Biochemist: Which surface of the bacterial nickel metallochaperone HypA does this 76-residue minibinder cover?

Target: MHELSLVLDVIRQVEALARQRGAQRVTSIKLRLGPHAHLSASHLRDLFPLIARGTMAEGARVDIDVRVDPDDPYAHDVLLESVEMEL

Starting binder: NEEEEIERGRMTIRIQERIDSAEAAGGASKEEARREFLVLLRFVLRKFASGRISASEFIALVKRVIREYREALRAQ

Computed backbone of the complex, before any changes:
């Protein structure tokens, strides 16, 4: 899994959601990491603010829920669980 | 399967949308890896050229773009 690609994809998706709703900016994002996604939550937290600069997600809070249960049906996935935005 | 809440000019959307799969099955082709490398490199260069990131941040991101590209080539 590539953390940089993932962060770019997250930002693109939350911007699409925000544009669909006519929002001014994205203020908060919640992600869930499956135990077999093999990603560093600390790297993602470091990368996100850099990649978000100049996008609708600039300055957004990022909450990352790192799952540990290997029997999780989303064990290999990264899920977008919530997006908060200003209208 | 979206749920929306609006409160005082804020909207919260609760979803379960997969952003990326950690699945390695199917692996990226060399052509796909090259395209992704160019996309990421252009994105990082544009941020640096527009003054959004510092030189040290730029160098760190470029190193990561190269690393991700090399890893994608090894997964062929």
């Amino acid at each position: 899994m590539h953390e940089l690609s993932l962060v770019l994809d997250v930002i693109r998706q939350v911007e699409a959601l925000a544009r669909q709703r006519g929002a001014q900016r994205v203020t908060s994002i919640k992600l869930r990491l499956g135990p077999h996604a093999h990603l560093s939550a600390s790297h993602l937290r470091d990368l996100f603010p850099l990649i978000a600069r100049g996008t609708m997600a600039e300055g957004a809070r990022v909450d990352i829920d790192v799952r540990v249960d290997p029997d999780d049906p989303y064990a290999h996935d990264v899920l977008l669980e919530s997006v908060e935005m200003e209208l | 399967n979206e749920e929306e809440e609006i409160e005082r000019g804020r909207m919260t959307i609760r979803i379960q949308e997969r952003i990326d799969s950690a699945e390695a099955a199917g692996g990226a082709s060399k052509e796909e890896a090259r395209r992704e490398f160019l996309v990421l490199l252009r994105f990082v260069l544009r941020k640096f050229a527009s003054g959004r990131i510092s030189a040290s941040e730029f160098i760190a991101l470029v190193k990561r773009v190269i690393r991700e590209y090399r890893e994608a080539l090894r997964a062929q």

Structural biologist: Binder strands run along the target's strand from Asp77 to Met85, while two binder helices cover a helical patch around the target's Leu4, Leu8, Leu50 and Ile51. Every structure here, and every gain, loss or lack of change, is computed rather than measured.

Biochemist: What happens when the binder takes p.Glu4Asp, p.Leu40Thr and p.Arg52Ser?

Structural biologist: The modelled interaction gets weaker. Asp4 loses the salt bridge to target Arg21, Thr40 keeps target Leu4 but not Leu8, and Ser52 gives up a backbone hydrogen bond to target Arg53. Each side chain is smaller, and any could contribute.

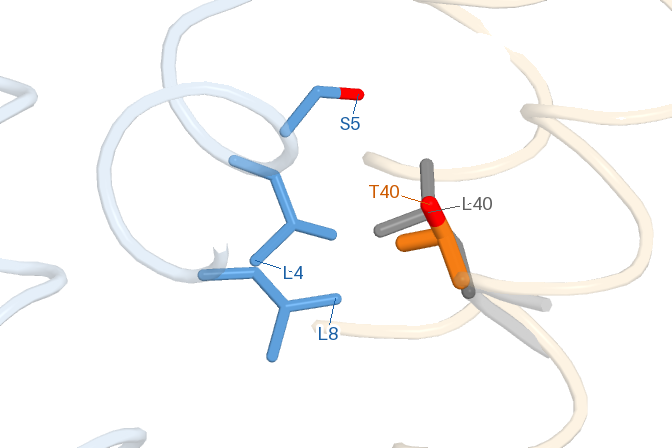
Mutation p.Leu40Thr beside target Leu4, Ser5 and Leu8, with the old side chain gray, the new one orange and target residues blue. In every panel, a dashed line is a polar contact in that particular model; the text counts only contacts that most of the models share.

Biochemist: And p.Ile13Phe, p.Ala22Glu and p.Glu57Ser?

Structural biologist: They are predicted to destabilize the complex greatly, and no reliable pose emerges. Originally, binder Ile13 lies against target Arg21 and Met85, Ala22 pairs with the backbone of target His76, and Glu57 forms a salt bridge with target Arg53. Their effects cannot be separated.

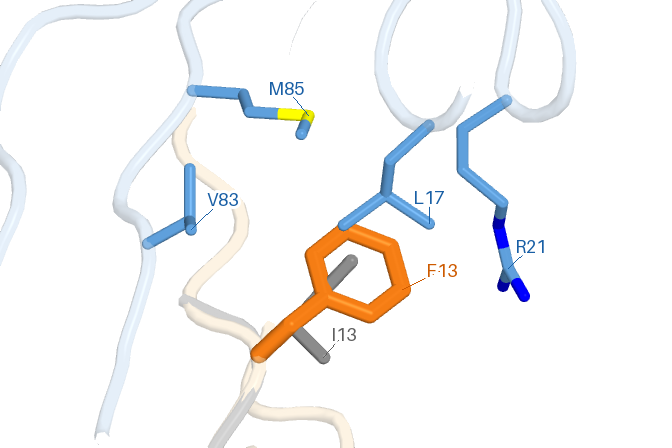
Mutation p.Ile13Phe with target Leu17, Arg21, Val83 and Met85.

Biochemist: What about p.Ala25Tyr with p.Arg64Gln?

Structural biologist: This variant is predicted to bind much more tightly and becomes the working design. Tyr25 reaches target His2 from a loop position that had no steady contact, and binder Asp20 also engages His2. Gln64 keeps target Leu4 while losing Leu47 and the salt bridge to Glu3. New aromatic packing may outweigh those losses, but neither mutation appears alone.

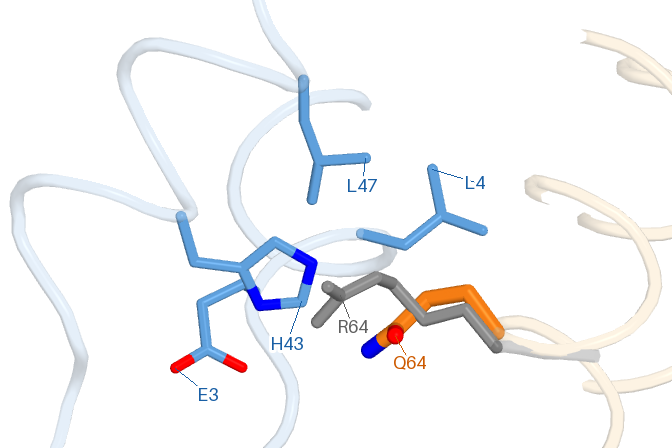
Mutation p.Arg64Gln with target Glu3, Leu4, His43 and Leu47.

Biochemist: On that background, what do p.Glu2Met, p.Gln16Val and p.Arg52Lys do?

Structural biologist: Predicted binding is about the same, so the working design stays. Met2 loses a salt bridge to target Arg21, apparently a dispensable one. Binder position 16 only grazes the target either way, and Lys52 preserves the backbone hydrogen bond to target Arg53.

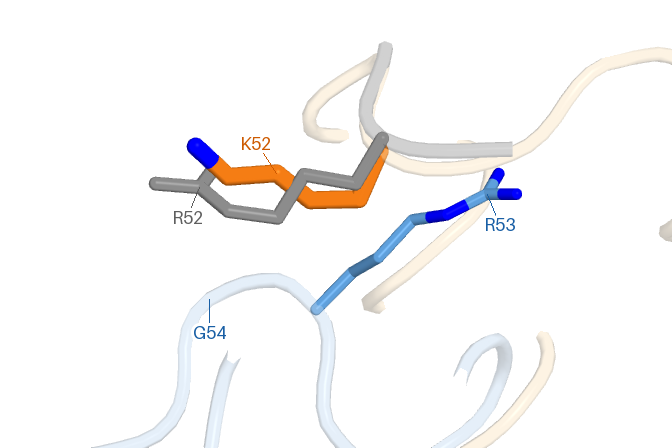
Mutation p.Arg52Lys with target Arg53 and Gly54.

Biochemist: How about p.Arg18Leu, p.Val39Ile and p.Leu40Phe?

Structural biologist: The modelled interaction gets far weaker, with no dependable pose. Leucine cannot replace binder Arg18's salt bridge to target Asp77. Binder Val39 has little contact, but Leu40 sits against target Leu4, Ser5 and Leu8, where a ring might crowd the helix.

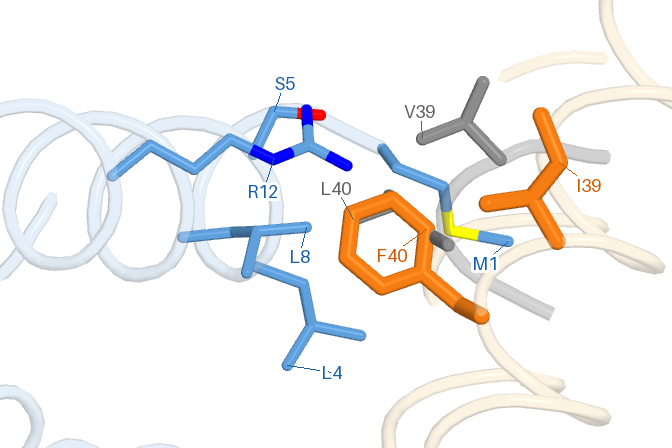
Mutations p.Leu40Phe and p.Val39Ile with target Leu4, Ser5, Leu8 and Arg12.

Biochemist: And p.Ile19His with p.Glu68Leu?

Structural biologist: The pair is predicted to destabilize the complex severely, leaving the pose uncertain. Binder Ile19 nestles among target Leu6, Val10 and Val78, a greasy site that probably suits histidine poorly. Binder Glu68 hydrogen-bonds to the backbone of target Glu3, Leu4 and Ser5, which a leucine side chain cannot do.

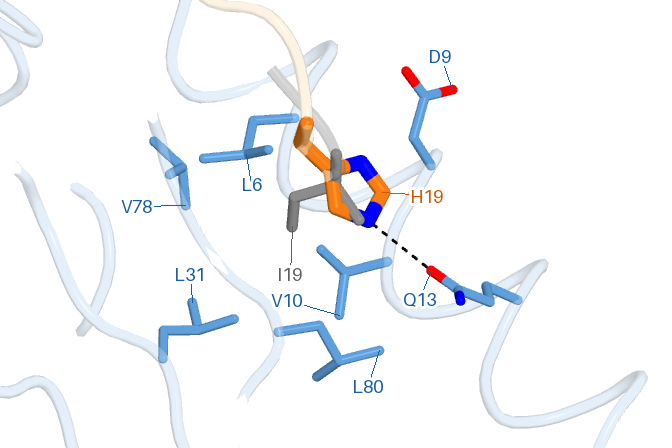
Mutation p.Ile19His with target Leu6, Val10, Val78 and Leu80.

Biochemist: What comes of p.Glu17Leu, p.Ser21Arg and p.Phe43Met?

Structural biologist: The modelled interaction gets stronger, and all three enter the working design. Binder Leu17 keeps its backbone pairing with target Leu80 and adds packing against that residue and Gln13. Binder Arg21 turns a hydrogen bond with target Asp77 into a salt bridge and leans on His76. Met43 covers target Leu8 and Ile51, as phenylalanine did. Either added packing or charge pairing could explain the gain.

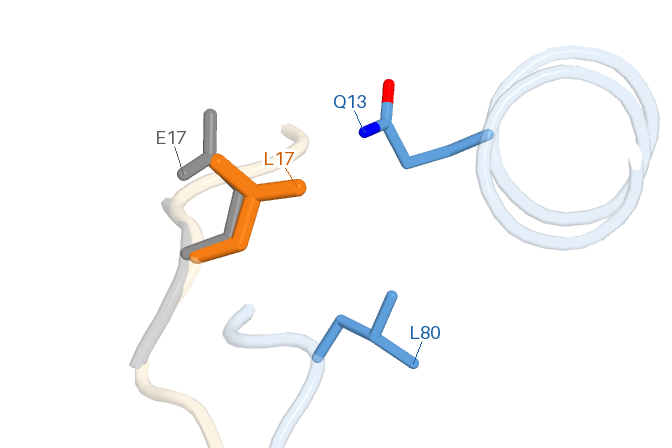
Mutation p.Glu17Leu with target Gln13 and Leu80.

Biochemist: What about p.Lys47Pro and p.Leu61Phe?

Structural biologist: This variant is predicted to bind far more weakly, with no trustworthy pose. Binder Lys47 hydrogen-bonds to the backbone of target Ile51 and Arg53; proline cannot, and may distort the binder's first helix. Phe61 would also add bulk where leucine meets target Leu50 and Ile51.

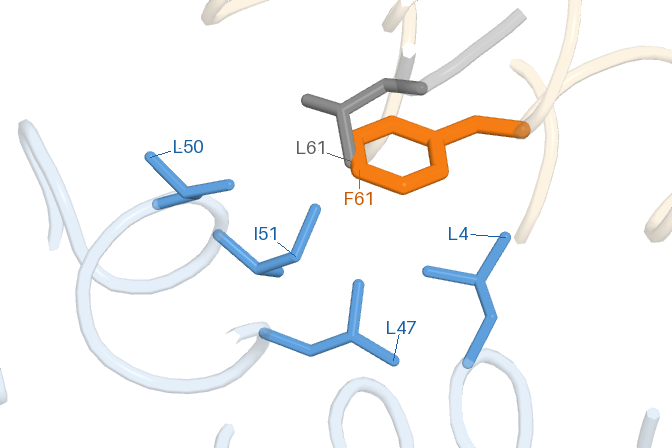
Mutation p.Leu61Phe with target Leu4, Leu47, Leu50 and Ile51.

Biochemist: And p.Met11Leu with p.Ile15Leu?

Structural biologist: The modelled interaction is essentially unchanged, and neither is kept. Leu11 still covers target Arg21, Met85 and Leu87, while Leu15 retains target Leu80 and Glu81 and adds Ser82. Both preserve the backbone pairing, so similar hydrophobic side chains seem acceptable here.

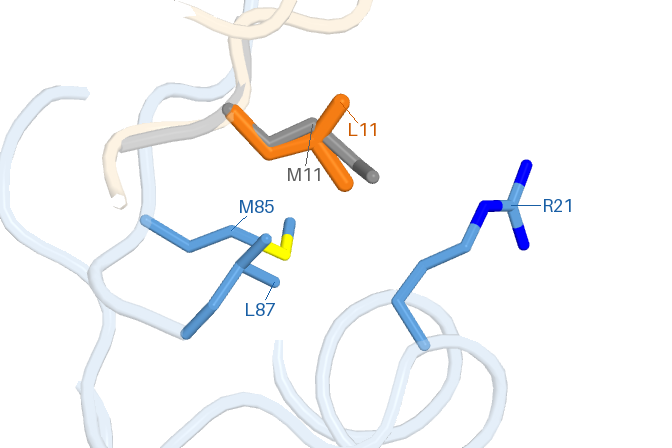
Mutation p.Met11Leu with target Arg21, Met85 and Leu87.

Biochemist: How do p.Arg21Ser, p.Leu40Asn and p.Arg52Leu fare?

Structural biologist: Predicted binding holds level, and the working design stands. Ser21 returns to hydrogen bonding with target Asp77, suggesting that the arginine is not essential to the earlier gain. Asn40 loses target Leu8 but hydrogen-bonds to Ser5, perhaps compensating. Leu52 keeps the backbone bond to target Arg53, which needs no charged side chain.

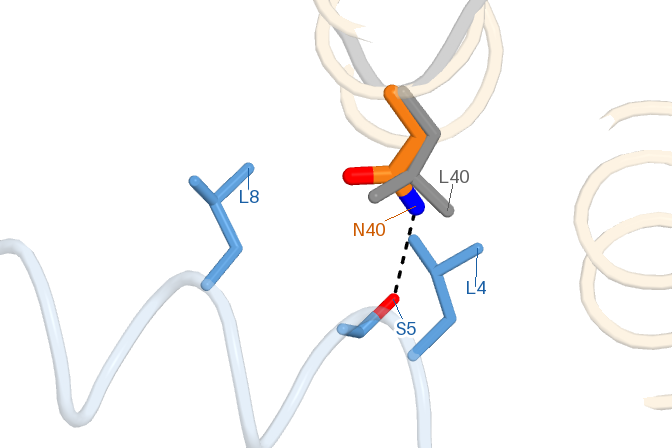
Mutation p.Leu40Asn with target Leu4, Ser5 and Leu8.

Biochemist: What happens with p.Ile13Phe and p.Met43Arg?

Structural biologist: They are predicted to destabilize the complex substantially. Phe13 adds contact with target Leu17, but binder Met11 loses target Met85. Arg43 leaves target Ile51 and brings a positive charge near Arg12. Both crowding and repulsion are plausible.

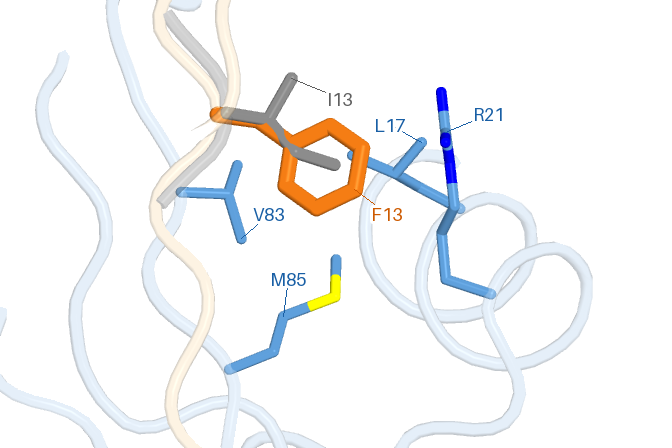
Mutation p.Ile13Phe with target Leu17, Arg21, Val83 and Met85.

Biochemist: And p.Ile13Met, p.Asp20Tyr and p.Leu40Val?

Structural biologist: The modelled interaction gets much weaker. Met13 also reaches target Leu17, Tyr20 trades target Leu6 for Met1 and Leu39, and Val40 loses target Ser5 and Leu8. The contacts single out no cause, though every replacement of binder Ile13 accompanies a large loss. Its branched shape may suit the strand.

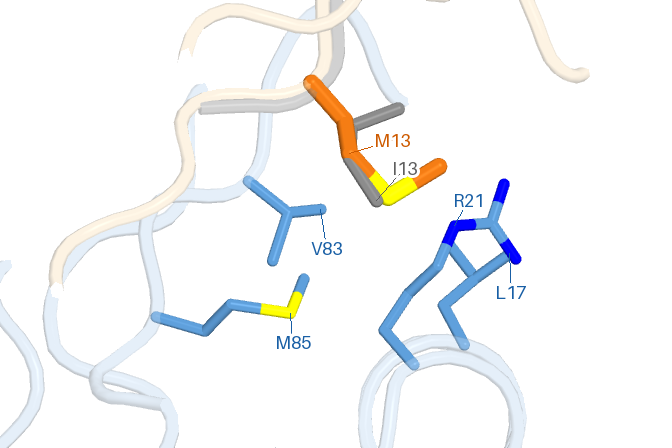
Mutation p.Ile13Met with target Leu17, Arg21, Val83 and Met85.

Biochemist: What about p.Arg14Met with p.Arg21His?

Structural biologist: Predicted binding shows no real change, so neither carries forward. Binder position 14 merely brushes target Glu81 and Ser82 either way. His21 hydrogen-bonds to target Asp77, again suggesting that a polar partner suffices without the salt bridge.

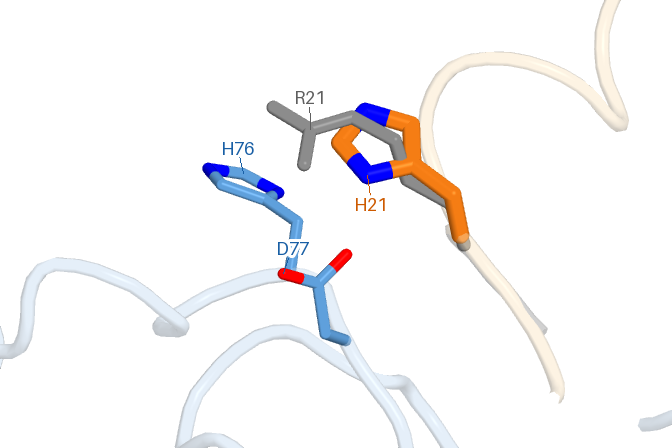
Mutation p.Arg21His with target His76 and Asp77.

Biochemist: And p.Glu2Asn, p.Gln64Met and p.Val65Pro?

Structural biologist: The variant is predicted to bind much more weakly. Asn2 loses the salt bridge to target Arg21, a loss tolerated earlier, and Met64 adds target His43 and Leu47. Pro65 falls within the binder's second helix, and nearby Glu68 loses its hydrogen bonds to the backbone of target Glu3 and Leu4. Helix distortion is a reasonable suspect.

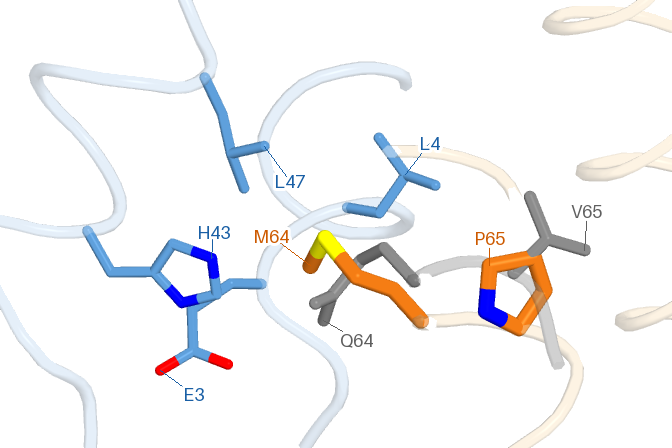
Mutations p.Gln64Met and p.Val65Pro with target Glu3, Leu4, His43 and Leu47.

Biochemist: What do p.Arg14Tyr and p.Leu17Ile do?

Structural biologist: The modelled interaction stays much as it is, and so does the working design. Tyr14 settles against target Ser82 without evident benefit. Ile17 reproduces leucine's contacts with target Gln13 and Leu80, so either aliphatic shape seems to fit.

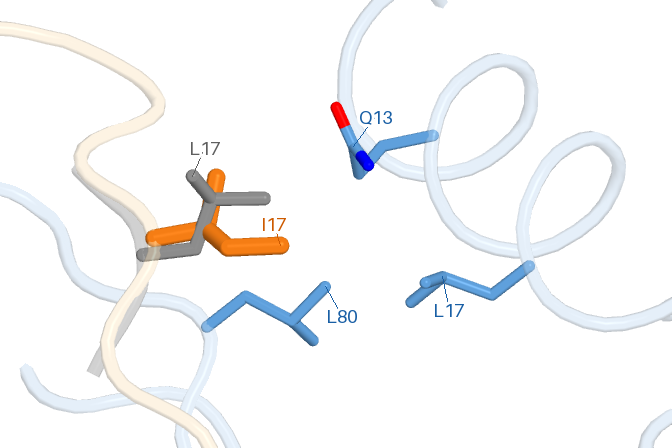
Mutation p.Leu17Ile with target Gln13, Leu17 and Leu80.

Biochemist: How about p.Arg18Gln, p.Ala22Asn and p.Leu61Phe?

Structural biologist: Together they are predicted to destabilize the complex greatly. Gln18 has a hydrogen bond to target Asp77 in place of a salt bridge, and Asn22 loses target Ala37 and the backbone pairing with His76. Phe61 reaches target Leu4 and Leu47, but binder Glu57 comes off target Leu50. The ring may take more room than the patch allows.

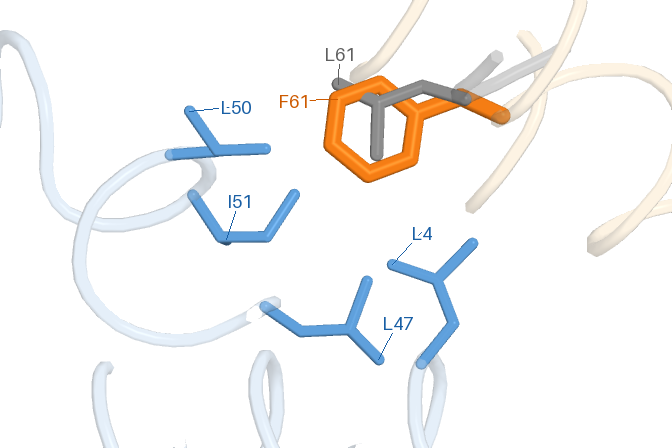
Mutation p.Leu61Phe with target Leu4, Leu47, Leu50 and Ile51.

Biochemist: And p.Ala22Thr with p.Val39Phe?

Structural biologist: The modelled interaction gets weaker. Thr22 loses target Ala37 and the His76 backbone bond, and only skims Asp9. Phe39 gains packing on target Leu8 and Arg12, while binder Leu40 loses Leu8. Every larger residue at binder position 22 accompanies a loss, so space there may be tight.

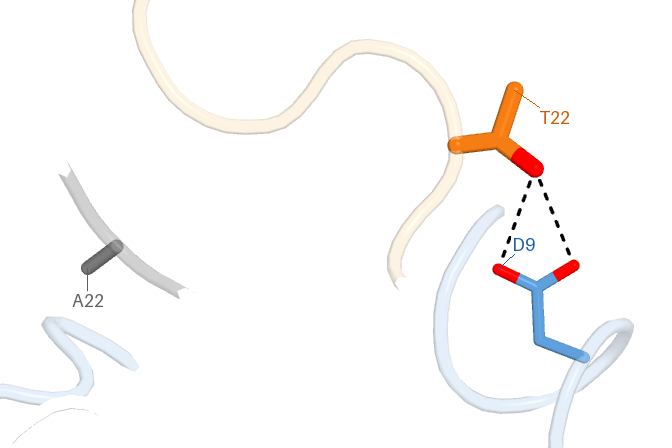
Mutation p.Ala22Thr near target Asp9, with the old binder laid onto the new pose.

Biochemist: Which design comes out best overall?

Structural biologist: The working design carrying p.Glu17Leu, p.Ser21Arg, p.Ala25Tyr, p.Phe43Met and p.Arg64Gln. It is predicted to bind much more tightly than the start, with a confidently modelled interface, although Tyr25's contact with target His2 is no longer evident.

Final binder: NEEEEIERGRMTIRIQLRIDRAEAYGGASKEEARREFLVLLRMVLRKFASGRISASEFIALVKQVIREYREALRAQ

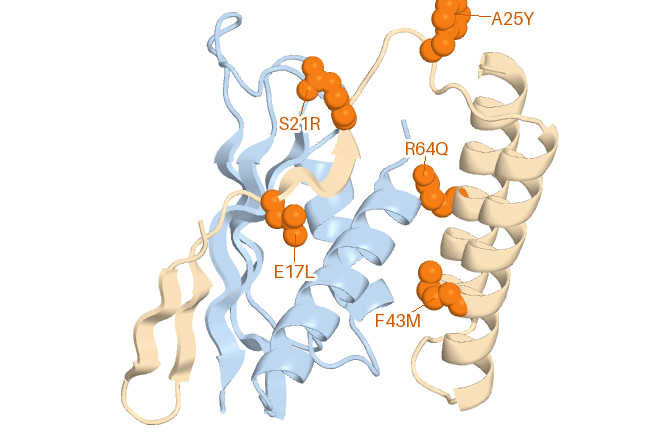
The final complex, with the target pale blue, the binder pale orange and side chains that differ from the start as orange spheres.

Biochemist: So what does this target want from a binder?

Structural biologist: The predictions favor continuous backbone pairing from target His76 to Leu87, supported by aliphatic binder side chains: methionine or leucine at 11, isoleucine at 13 and 19, and leucine or isoleucine at 15 and 17. They favor binder Arg18 and a hydrogen-bonding residue at 21 facing target Asp77, followed by a small Ala22.

On the helical patch, they favor hydrophobic binder residues at 43 and 61, leucine or possibly asparagine at 40, and Lys47 and Glu68 to bond with the target's backbone. Binder Tyr25 and Gln64 are favored as a pair, while positions 14, 16 and 52 look permissive.

They disfavor proline in the binder's helices, aromatic rings at 13, 40 and 61, a polar residue at 19, larger residues at 22, and positive charge at 43 near target Arg12. Because the mutations come in groups, each of these preferences remains an inference.